Target, ribonuclease P protein component from Syntrophothermus: MLKSDQRLRKRKDFEKVYSKGKKVFGRYLILYVGENAAGKNRYGIVASKKVGKAVIRNKSRRRVREVARTLDSKLRQGYDVIVIVKPLCREADFASVKSDYERLLKRSKLLK

Starting antibody Fv, with each chain numbered sequentially: VH: EVKLVESGGGLVKPGGSLKLSCAASGFTFSDYGMSWVRQTPEKRLEWVATINADGDNIYSLDSVKGRFTFFRDNARNTLYLQMSSLRSEDTAMYFCSRQSYFSKDGYWGQGTLVTVSS VL: DVLMTQTPLSLPVGLGDQASISCRSSQSLDELFGINFLEWYLQKPGQSPKLLIYKGSSRASGVPDRFSGSGSGTDFTLKISRVEAEDLGVYYCFQSFGEPDTFGGGTKLEIK

A model of the two together, with the target as the first chain:
Amino acid sequence: MLKSDQRLRKRKDFEKVYSKGKKVFGRYLILYVGENAAGKNRYGIVASKKVGKAVIRNKSRRRVREVARTLDSKLRQGYDVIVIVKPLCREADFASVKSDYERLLKRSKLLK
Amino acid sequence: EVKLVESGGGLVKPGGSLKLSCAASGFTFSDYGMSWVRQTPEKRLEWVATINADGDNIYSLDSVKGRFTFFRDNARNTLYLQMSSLRSEDTAMYFCSRQSYFSKDGYWGQGTLVTVSS
Amino acid sequence: DVLMTQTPLSLPVGLGDQASISCRSSQSLDELFGINFLEWYLQKPGQSPKLLIYKGSSRASGVPDRFSGSGSGTDFTLKISRVEAEDLGVYYCFQSFGEPDTFGGGTKLEIK
């Protein structure tokens, strides 16, 4: 589970990443990545209603949070990362989502 | 002043090729993602592709994948679209635009016309 | 794909009249904080499209305050409080939340 201080929570912080950040497209996920002043990475996981009903959305978000937790130590720090869950993600296993996320991290130049 | 100028449009036969260019000035080109948007003769707007600032992440319509190649030359402040295997449904005015998600500034070029006709 | 349905297709108005244009998306354009990914564009005759509204209700640079955007979720409205001759043209809504990015079919604002 991501720690409390690793969660992106405020509307203004999401808006900053959306407007000034880098957008990178994957099969299961979309990333928005922007620099922050906090010195550590913060993560926001977004699943729209098109992913499914609340149970499915919460399951998809939990899976993506766990993927993000497992890779945080491999990343450069000081970034806000928003992960958008695409509808196809609900049909993917953990390994497939992790592989997609890692590819997107590489393309956004966050991997150490 | 931000300027985007498209060129390279013309009349081609189906199956033909064209290379479109978009010359950028008035901003730091390498800091911004860029998009291609086309407008059909029926005046419908269709987003075609987006390329990130570095040029290494491209997202495009499925209908143009394998036929259109998108790239940029940041040293020359120029965005490119190489079109091949052109179809009549590719007939459109092609605009480049600076990617501006959640931005108060939206910049588009004047467009370049591509006509695919027998 | 996210379908963007604009109504009306053609809107004849008198100068000085109020105009109202509707855009409905086939899925919600809002994310976690109600931040929406809806934009409005105006294309005047012989010109390229120009941004009027972003984030559903924020006016772009240089856009007069007679233009206002409202709505959330799937239903969005552009209003022009007093139509001027320079406002004539085709209005498009646009979304960048769903994949692919999509435009509405357009609404032609024209003289009665």
């Amino acid at each position: 589970m991501l720690k409390s201080d690793q969660r992106l929570r405020k509307r203004k912080d999401f808006e900053k990443v959306y407007s000034k950040g880098k957008k990178v497209f994957g099969r299961y996920l979309i990333l928005y990545v922007g620099e922050n002043a906090a010195g550590k990475n913060r993560y926001g996981i977004v699943a729209s209603k098109k992913v499914g009903k609340a149970v499915i959305r919460n399951k998809s978000r939990r899976r993506v949070r766990e993927v993000a937790r497992t890779l945080d130590s491999k990343l450069r720090q000081g970034y806000d990362v928003i992960v958008i869950v695409k509808p196809l993600c609900r049909e993917a296993d953990f390994a497939s989502v992790k592989s997609d996320y890692e590819r997107l991290l590489k393309r956004s130049k966050l991997l150490k | 002043e931000v300027k985007l100028v498209e060129s390279g449009g013309g009349l081609v036969k189906p199956g033909g090729s064209l290379k479109l260019s978009c010359a950028a000035s008035g901003f730091t080109f390498s800091d911004y993602g860029m998009s291609w948007v086309r407008q059909t003769p029926e005046k419908r707007l269709e987003w075609v592709a987006t390329i990130n600032a570095d040029g290494d992440n491209i997202y495009s319509l499925d209908s143009v994948k394998g036929r259109f190649t998108f790239f940029r030359d940041n040293a020359r402040n120029t965005l490119y679209l190489q079109m091949s295997s052109l179809r009549s449904e590719d007939t459109a005015m092609y605009f480049c635009s600076r990617q501006s998600y959640f931005s108060k500034d939206g910049y588009w070029g004047q467009g370049t016309l591509v006509t695919v006709s027998s | 794909d996210v379908l963007m349905t604009q109504t009306p297709l053609s809107l004849p108005v008198g100068l000085g009249d109020q105009a109202s244009i509707s855009c409905r998306s086939s899925q919600s354009l809002d994310e976690l904080f109600g931040i929406n990914f809806l934009e409005w564009y105006l294309q005047k005759p012989g010109q390229s499209p120009k941004l009027l509204i972003y984030k559903g209700s924020s006016r772009a640079s240089g856009v007069p305050d007679r233009f206002s955007g409202s709505g959330s979720g799937t239903d969005f409205t552009l209003k022009i409080s007093r139509v001027e001759a320079e406002d004539l043209g085709v209005y498009y809504c646009f979304q960048s939340f769903g994949e692919p990015d999509t435009f509405g079919g357009g609404t032609k604002l024209e003289i009665k």

The site combines a helix bearing Arg11, Phe14, Glu15 and Tyr18, a strand running from Lys22 to Phe25, and a patch around Ser48 and Lys50. It is rich in basic residues, with exposed aromatic rings among them. All structures and binding effects here come from computation, not measurement.

## Variant 1: light-chain 33 and 97

Light-chain Phe33→Pro and Phe97→Leu together have a strongly negative predicted effect. Phe33 lies against target Arg9, Arg11 and Phe14 and makes a backbone hydrogen bond to Arg11, while Phe97 touches target Ser48. The variant yields no reliable complex. Proline removes an aromatic surface and constrains the backbone, making it a plausible cause, but neither replacement is tested alone.

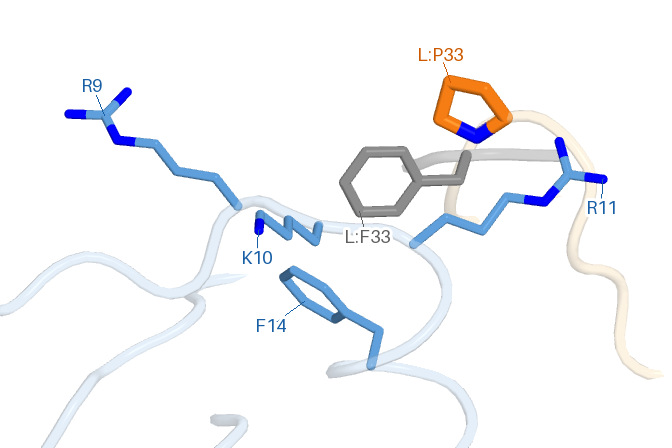
Light-chain Phe33→Pro near target Arg9, Lys10, Arg11 and Phe14, with the old side chain gray, the new one orange and target residues blue. In every panel, a dashed line is a polar contact in that particular model; the text follows the consensus of the predictions, so the two can differ.

## Variant 2: light-chain 96

For light-chain Ser96→Ile, the predicted effect is strongly negative. The serine, in CDR-L3, hydrogen-bonds through its backbone to target Lys23. With isoleucine, the antibody cannot be placed with confidence. A branched, hydrophobic side chain may crowd the loop or alter its shape.

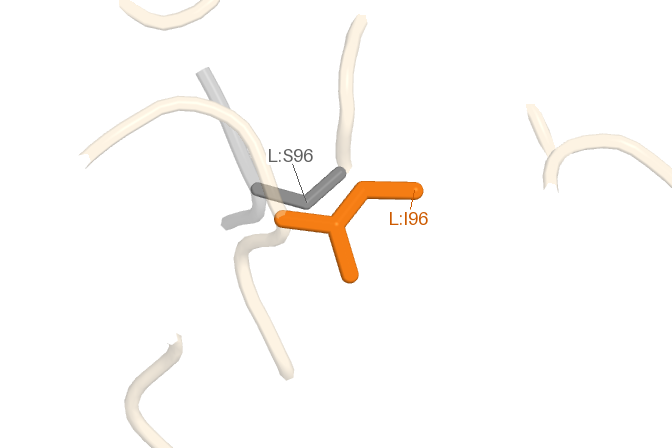
Light-chain Ser96→Ile, with no target residue near enough to be drawn.

## Variant 3: light-chain 35

Light-chain Ile35→Val produces a large negative predicted effect. Ile35, in CDR-L1, rests against Arg11, Glu15 and Tyr18 on the target helix, whereas the valine variant has no dependable binding geometry. Valine is only one carbon smaller, so the fit may depend closely on isoleucine's reach.

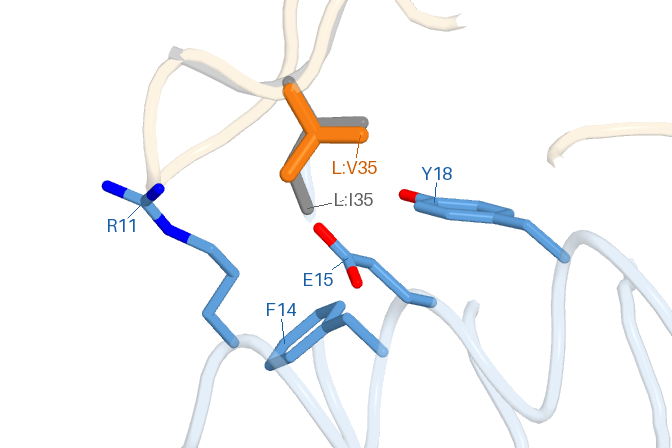
Light-chain Ile35→Val beside target Arg11, Phe14, Glu15 and Tyr18.

## Variant 4: light-chain 96 and 97

Combining light-chain Ser96→Gln and Phe97→Gln is predicted to be neutral, and the starting design stays. Gln96 only grazes target Lys23, losing the hydrogen bond. Position 97 trades packing on target Ser48 for a backbone hydrogen bond to Lys50, which may compensate. Position 96 can evidently hold a larger residue, so isoleucine's branching or hydrophobicity is a likelier problem than its size.

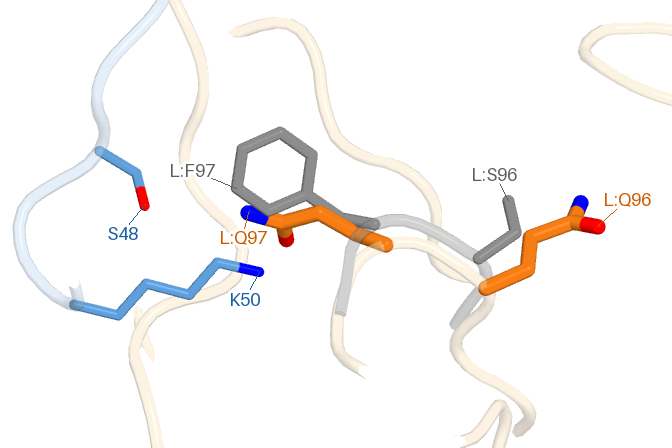
Light-chain Ser96→Gln and Phe97→Gln, with target Ser48 and Lys50.

## Variant 5: light-chain 37

The predicted effect of light-chain Phe37→Tyr is strongly negative. Phe37 sits against the ring of target Tyr18, and adding a hydroxyl leaves no credible model of the complex. There may be little room, or no suitable partner, for a polar group at the ring's tip.

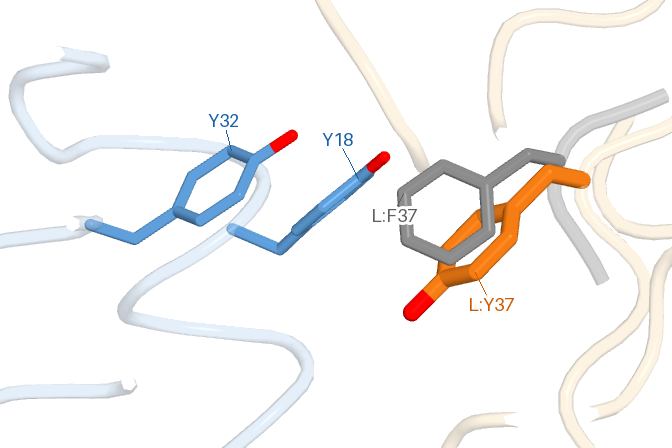
Light-chain Phe37→Tyr near target Tyr18 and Tyr32.

## Variant 6: heavy-chain 52

Heavy-chain Asn52→Phe has a positive predicted effect and becomes the best design so far. The asparagine, in CDR-H2, scarcely reaches target Lys22, while phenylalanine lies against both Lys22 and Lys23. Heavy-chain Asn57 also gains a hydrogen bond to the Lys23 backbone. Lysine has a long hydrocarbon stem beneath its charge, which probably suits the ring.

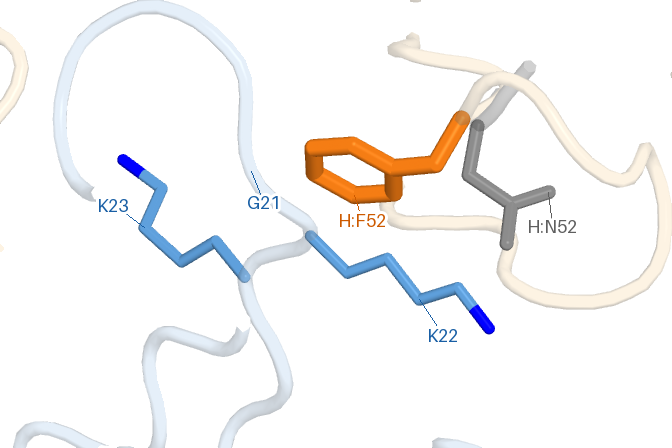
Heavy-chain Asn52→Phe by target Gly21, Lys22 and Lys23, with the old binder superimposed on the new pose.

## Variant 7: heavy-chain 100 and light-chain 31

With heavy-chain Ser100→Gly and light-chain Glu31→Lys, the predicted effect is negative. Position 100 loses its faint contact with target Ser19. Light-chain Glu31 packs against and hydrogen-bonds to target Tyr18, whereas lysine meets Ile84 instead. Other contacts disappear, including the salt bridge from light-chain Glu99 to target Lys86. Added positive charge near a basic target, or a looser CDR-H3, could be responsible.

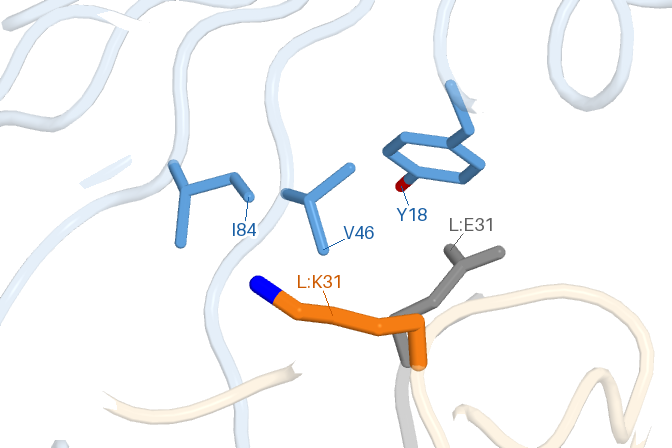
Light-chain Glu31→Lys with target Tyr18, Val46 and Ile84.

## Variant 8: light-chain 28

Light-chain Ser28→Tyr gives a positive predicted effect and is carried forward. The serine has no lasting target contact, but tyrosine extends from CDR-L1 to target Lys49. This second pairing of a ring with a lysine appears to outweigh the lost hydrogen bond between light-chain Gln27 and target Lys50.

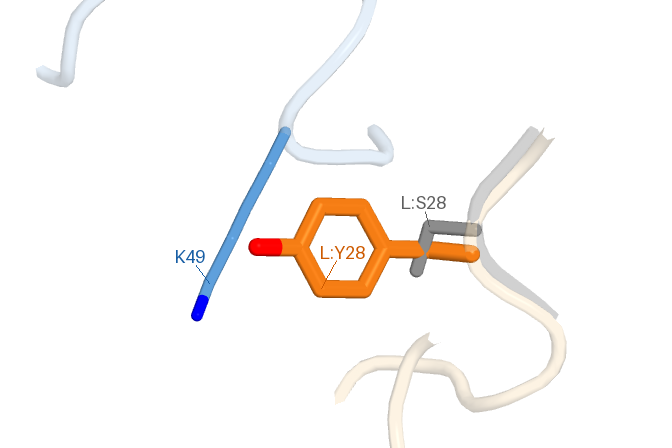
Light-chain Ser28→Tyr beside target Lys49.

## Variant 9: position 31 of both chains

For heavy-chain Asp31→Glu with light-chain Glu31→Leu, the predicted effect is positive, and both are kept. Heavy-chain position 31 has no persistent contact before or after. Light-chain position 31 gives up target Tyr18 and nestles against Val46, Ser48 and Ile84, a largely nonpolar patch that should suit leucine.

Heavy-chain Tyr32 and Tyr101 gain hydrogen bonds to target Lys20 and Ser19, respectively, while the Asn57 bond to target Lys23 and the salt bridge to target Lys86 disappear. Leucine offers the more direct explanation, though its contribution is not isolated.

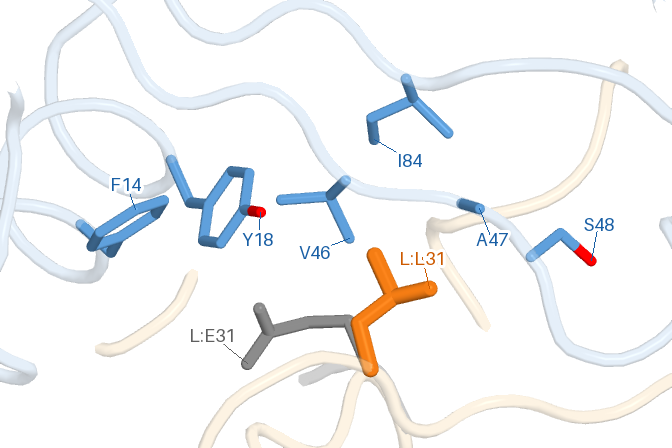
Light-chain Glu31→Leu among target Phe14, Tyr18, Val46, Ala47, Ser48 and Ile84.

## Variant 10: heavy-chain 57

Heavy-chain Asn57→Glu is neutral in its predicted effect and is not retained. The side chain moves from target Lys22 to Val24 and forms a salt bridge with Arg107. Meanwhile, heavy-chain Phe102 loses target Ser19, and light-chain Leu31 loses target Ile84. The lost packing may cancel the benefit of the new charge pair.

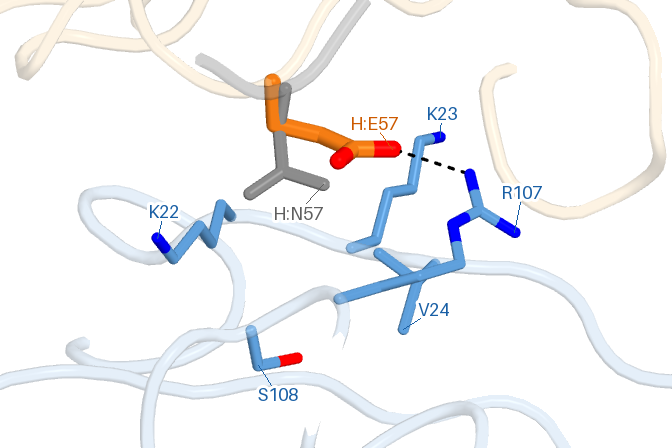
Heavy-chain Asn57→Glu with target Lys22, Lys23, Val24, Arg107 and Ser108.

## Variant 11: heavy-chain 103

The predicted effect of heavy-chain Ser103→Asp is negligible, so serine stays. It only brushes target Ser19, and aspartate finds no stable partner. Heavy-chain Tyr32 also loses its hydrogen bond to target Lys20. Negative charge alone seems to offer little here.

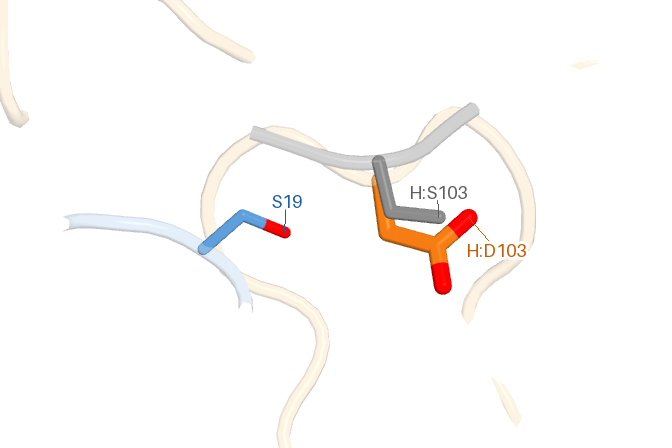
Heavy-chain Ser103→Asp near target Ser19.

## Variant 12: heavy-chain 52

Heavy-chain Phe52→Glu has a strongly negative predicted effect. Of the ring's partners, target Lys22 and Lys23, glutamate keeps only Lys22 and forms no salt bridge. Neighbouring heavy-chain Asn57 and Tyr59 also lose their packing on these lysines. Taken with the asparagine result, this suggests that a broad nonpolar surface matters more here than complementary charge.

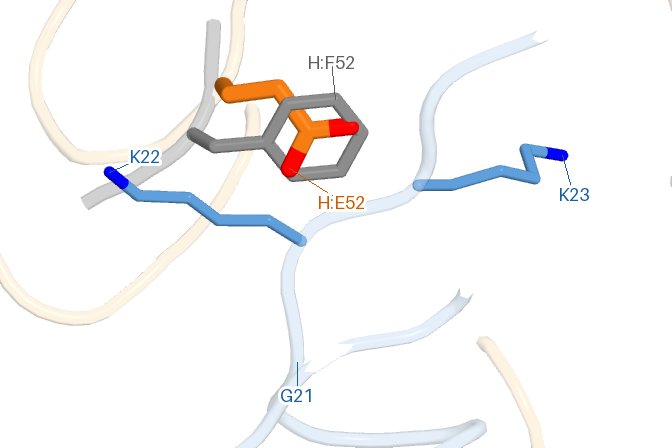
Heavy-chain Phe52→Glu by target Gly21, Lys22 and Lys23.

## Variant 13: heavy-chain 102 and light-chain 30

Pairing heavy-chain Phe102→Val with light-chain Asp30→Gln yields a positive predicted effect, and both enter the best design so far. Valine preserves the ring's contacts with target Glu15, Tyr18 and Ser19. Glutamine just reaches target Ser48, where aspartate had no regular partner.

Heavy-chain Glu31 gains a salt bridge to target Lys20, while heavy-chain Tyr32 and Tyr101 lose their hydrogen bonds and light-chain Ile35 loses target Arg11. The smaller valine may let the heavy chain settle differently, but the contacts do not show which replacement helps.

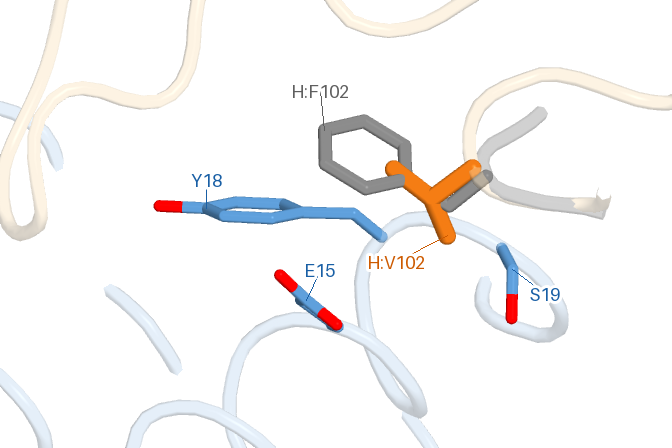
Heavy-chain Phe102→Val against target Glu15, Tyr18 and Ser19.

## Variant 14: light-chain 37

In this altered background, light-chain Phe37→Tyr has a large negative predicted effect. Tyrosine keeps target Tyr18 and also reaches target Tyr32. However, heavy-chain Gln99 loses its hydrogen bond to the target Ser19 backbone, and light-chain Leu31 loses target Ser48. As in variant 5, the hydroxyl seems poorly accommodated.

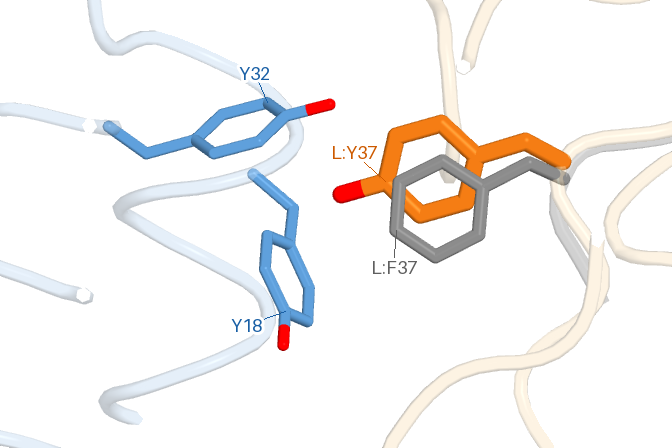
Light-chain Phe37→Tyr with target Tyr18 and Tyr32.

## The resulting interface

Variant 13 is the best overall, with a confidently modelled interface and predicted binding far better than at the start. It carries heavy-chain Asp31→Glu, Asn52→Phe and Phe102→Val, and light-chain Ser28→Tyr, Asp30→Gln and Glu31→Leu.

Final sequence: VH: EVKLVESGGGLVKPGGSLKLSCAASGFTFSEYGMSWVRQTPEKRLEWVATIFADGDNIYSLDSVKGRFTFFRDNARNTLYLQMSSLRSEDTAMYFCSRQSYVSKDGYWGQGTLVTVSS VL: DVLMTQTPLSLPVGLGDQASISCRSSQYLQLLFGINFLEWYLQKPGQSPKLLIYKGSSRASGVPDRFSGSGSGTDFTLKISRVEAEDLGVYYCFQSFGEPDTFGGGTKLEIK

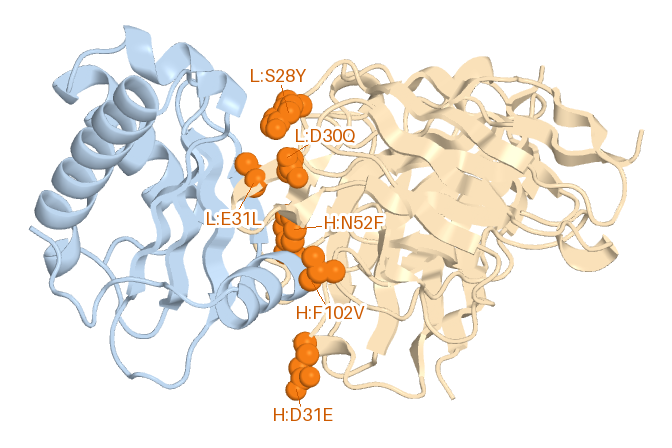
The final complex, with the target pale blue, the binder pale orange and side chains that differ from the start as orange spheres.

The predictions favor aromatic rings against the target's lysines: heavy-chain Phe52 on Lys22 and Lys23, and light-chain Tyr28 around Lys49. Along the target helix, they favor keeping light-chain Phe33, Ile35 and Phe37 as a closely fitted nonpolar surface. Light-chain Leu31 on target Val46 and Ile84, and heavy-chain Val102 on the helix, fit the same pattern, though each arrives with another replacement.

Modelled salt bridges complement this packing, joining heavy-chain Glu31 and Asp54 to target Lys20 and Lys22, and light-chain Lys55 and Asp101 to target Glu15 and Lys23. Extra acids at heavy-chain 57 or 103 bring no predicted gain. The predictions argue against glutamate at heavy-chain 52 and, in the light chain, valine at 35, tyrosine at 37 and isoleucine at 96, with more tentative warnings against proline at 33 and lysine at 31.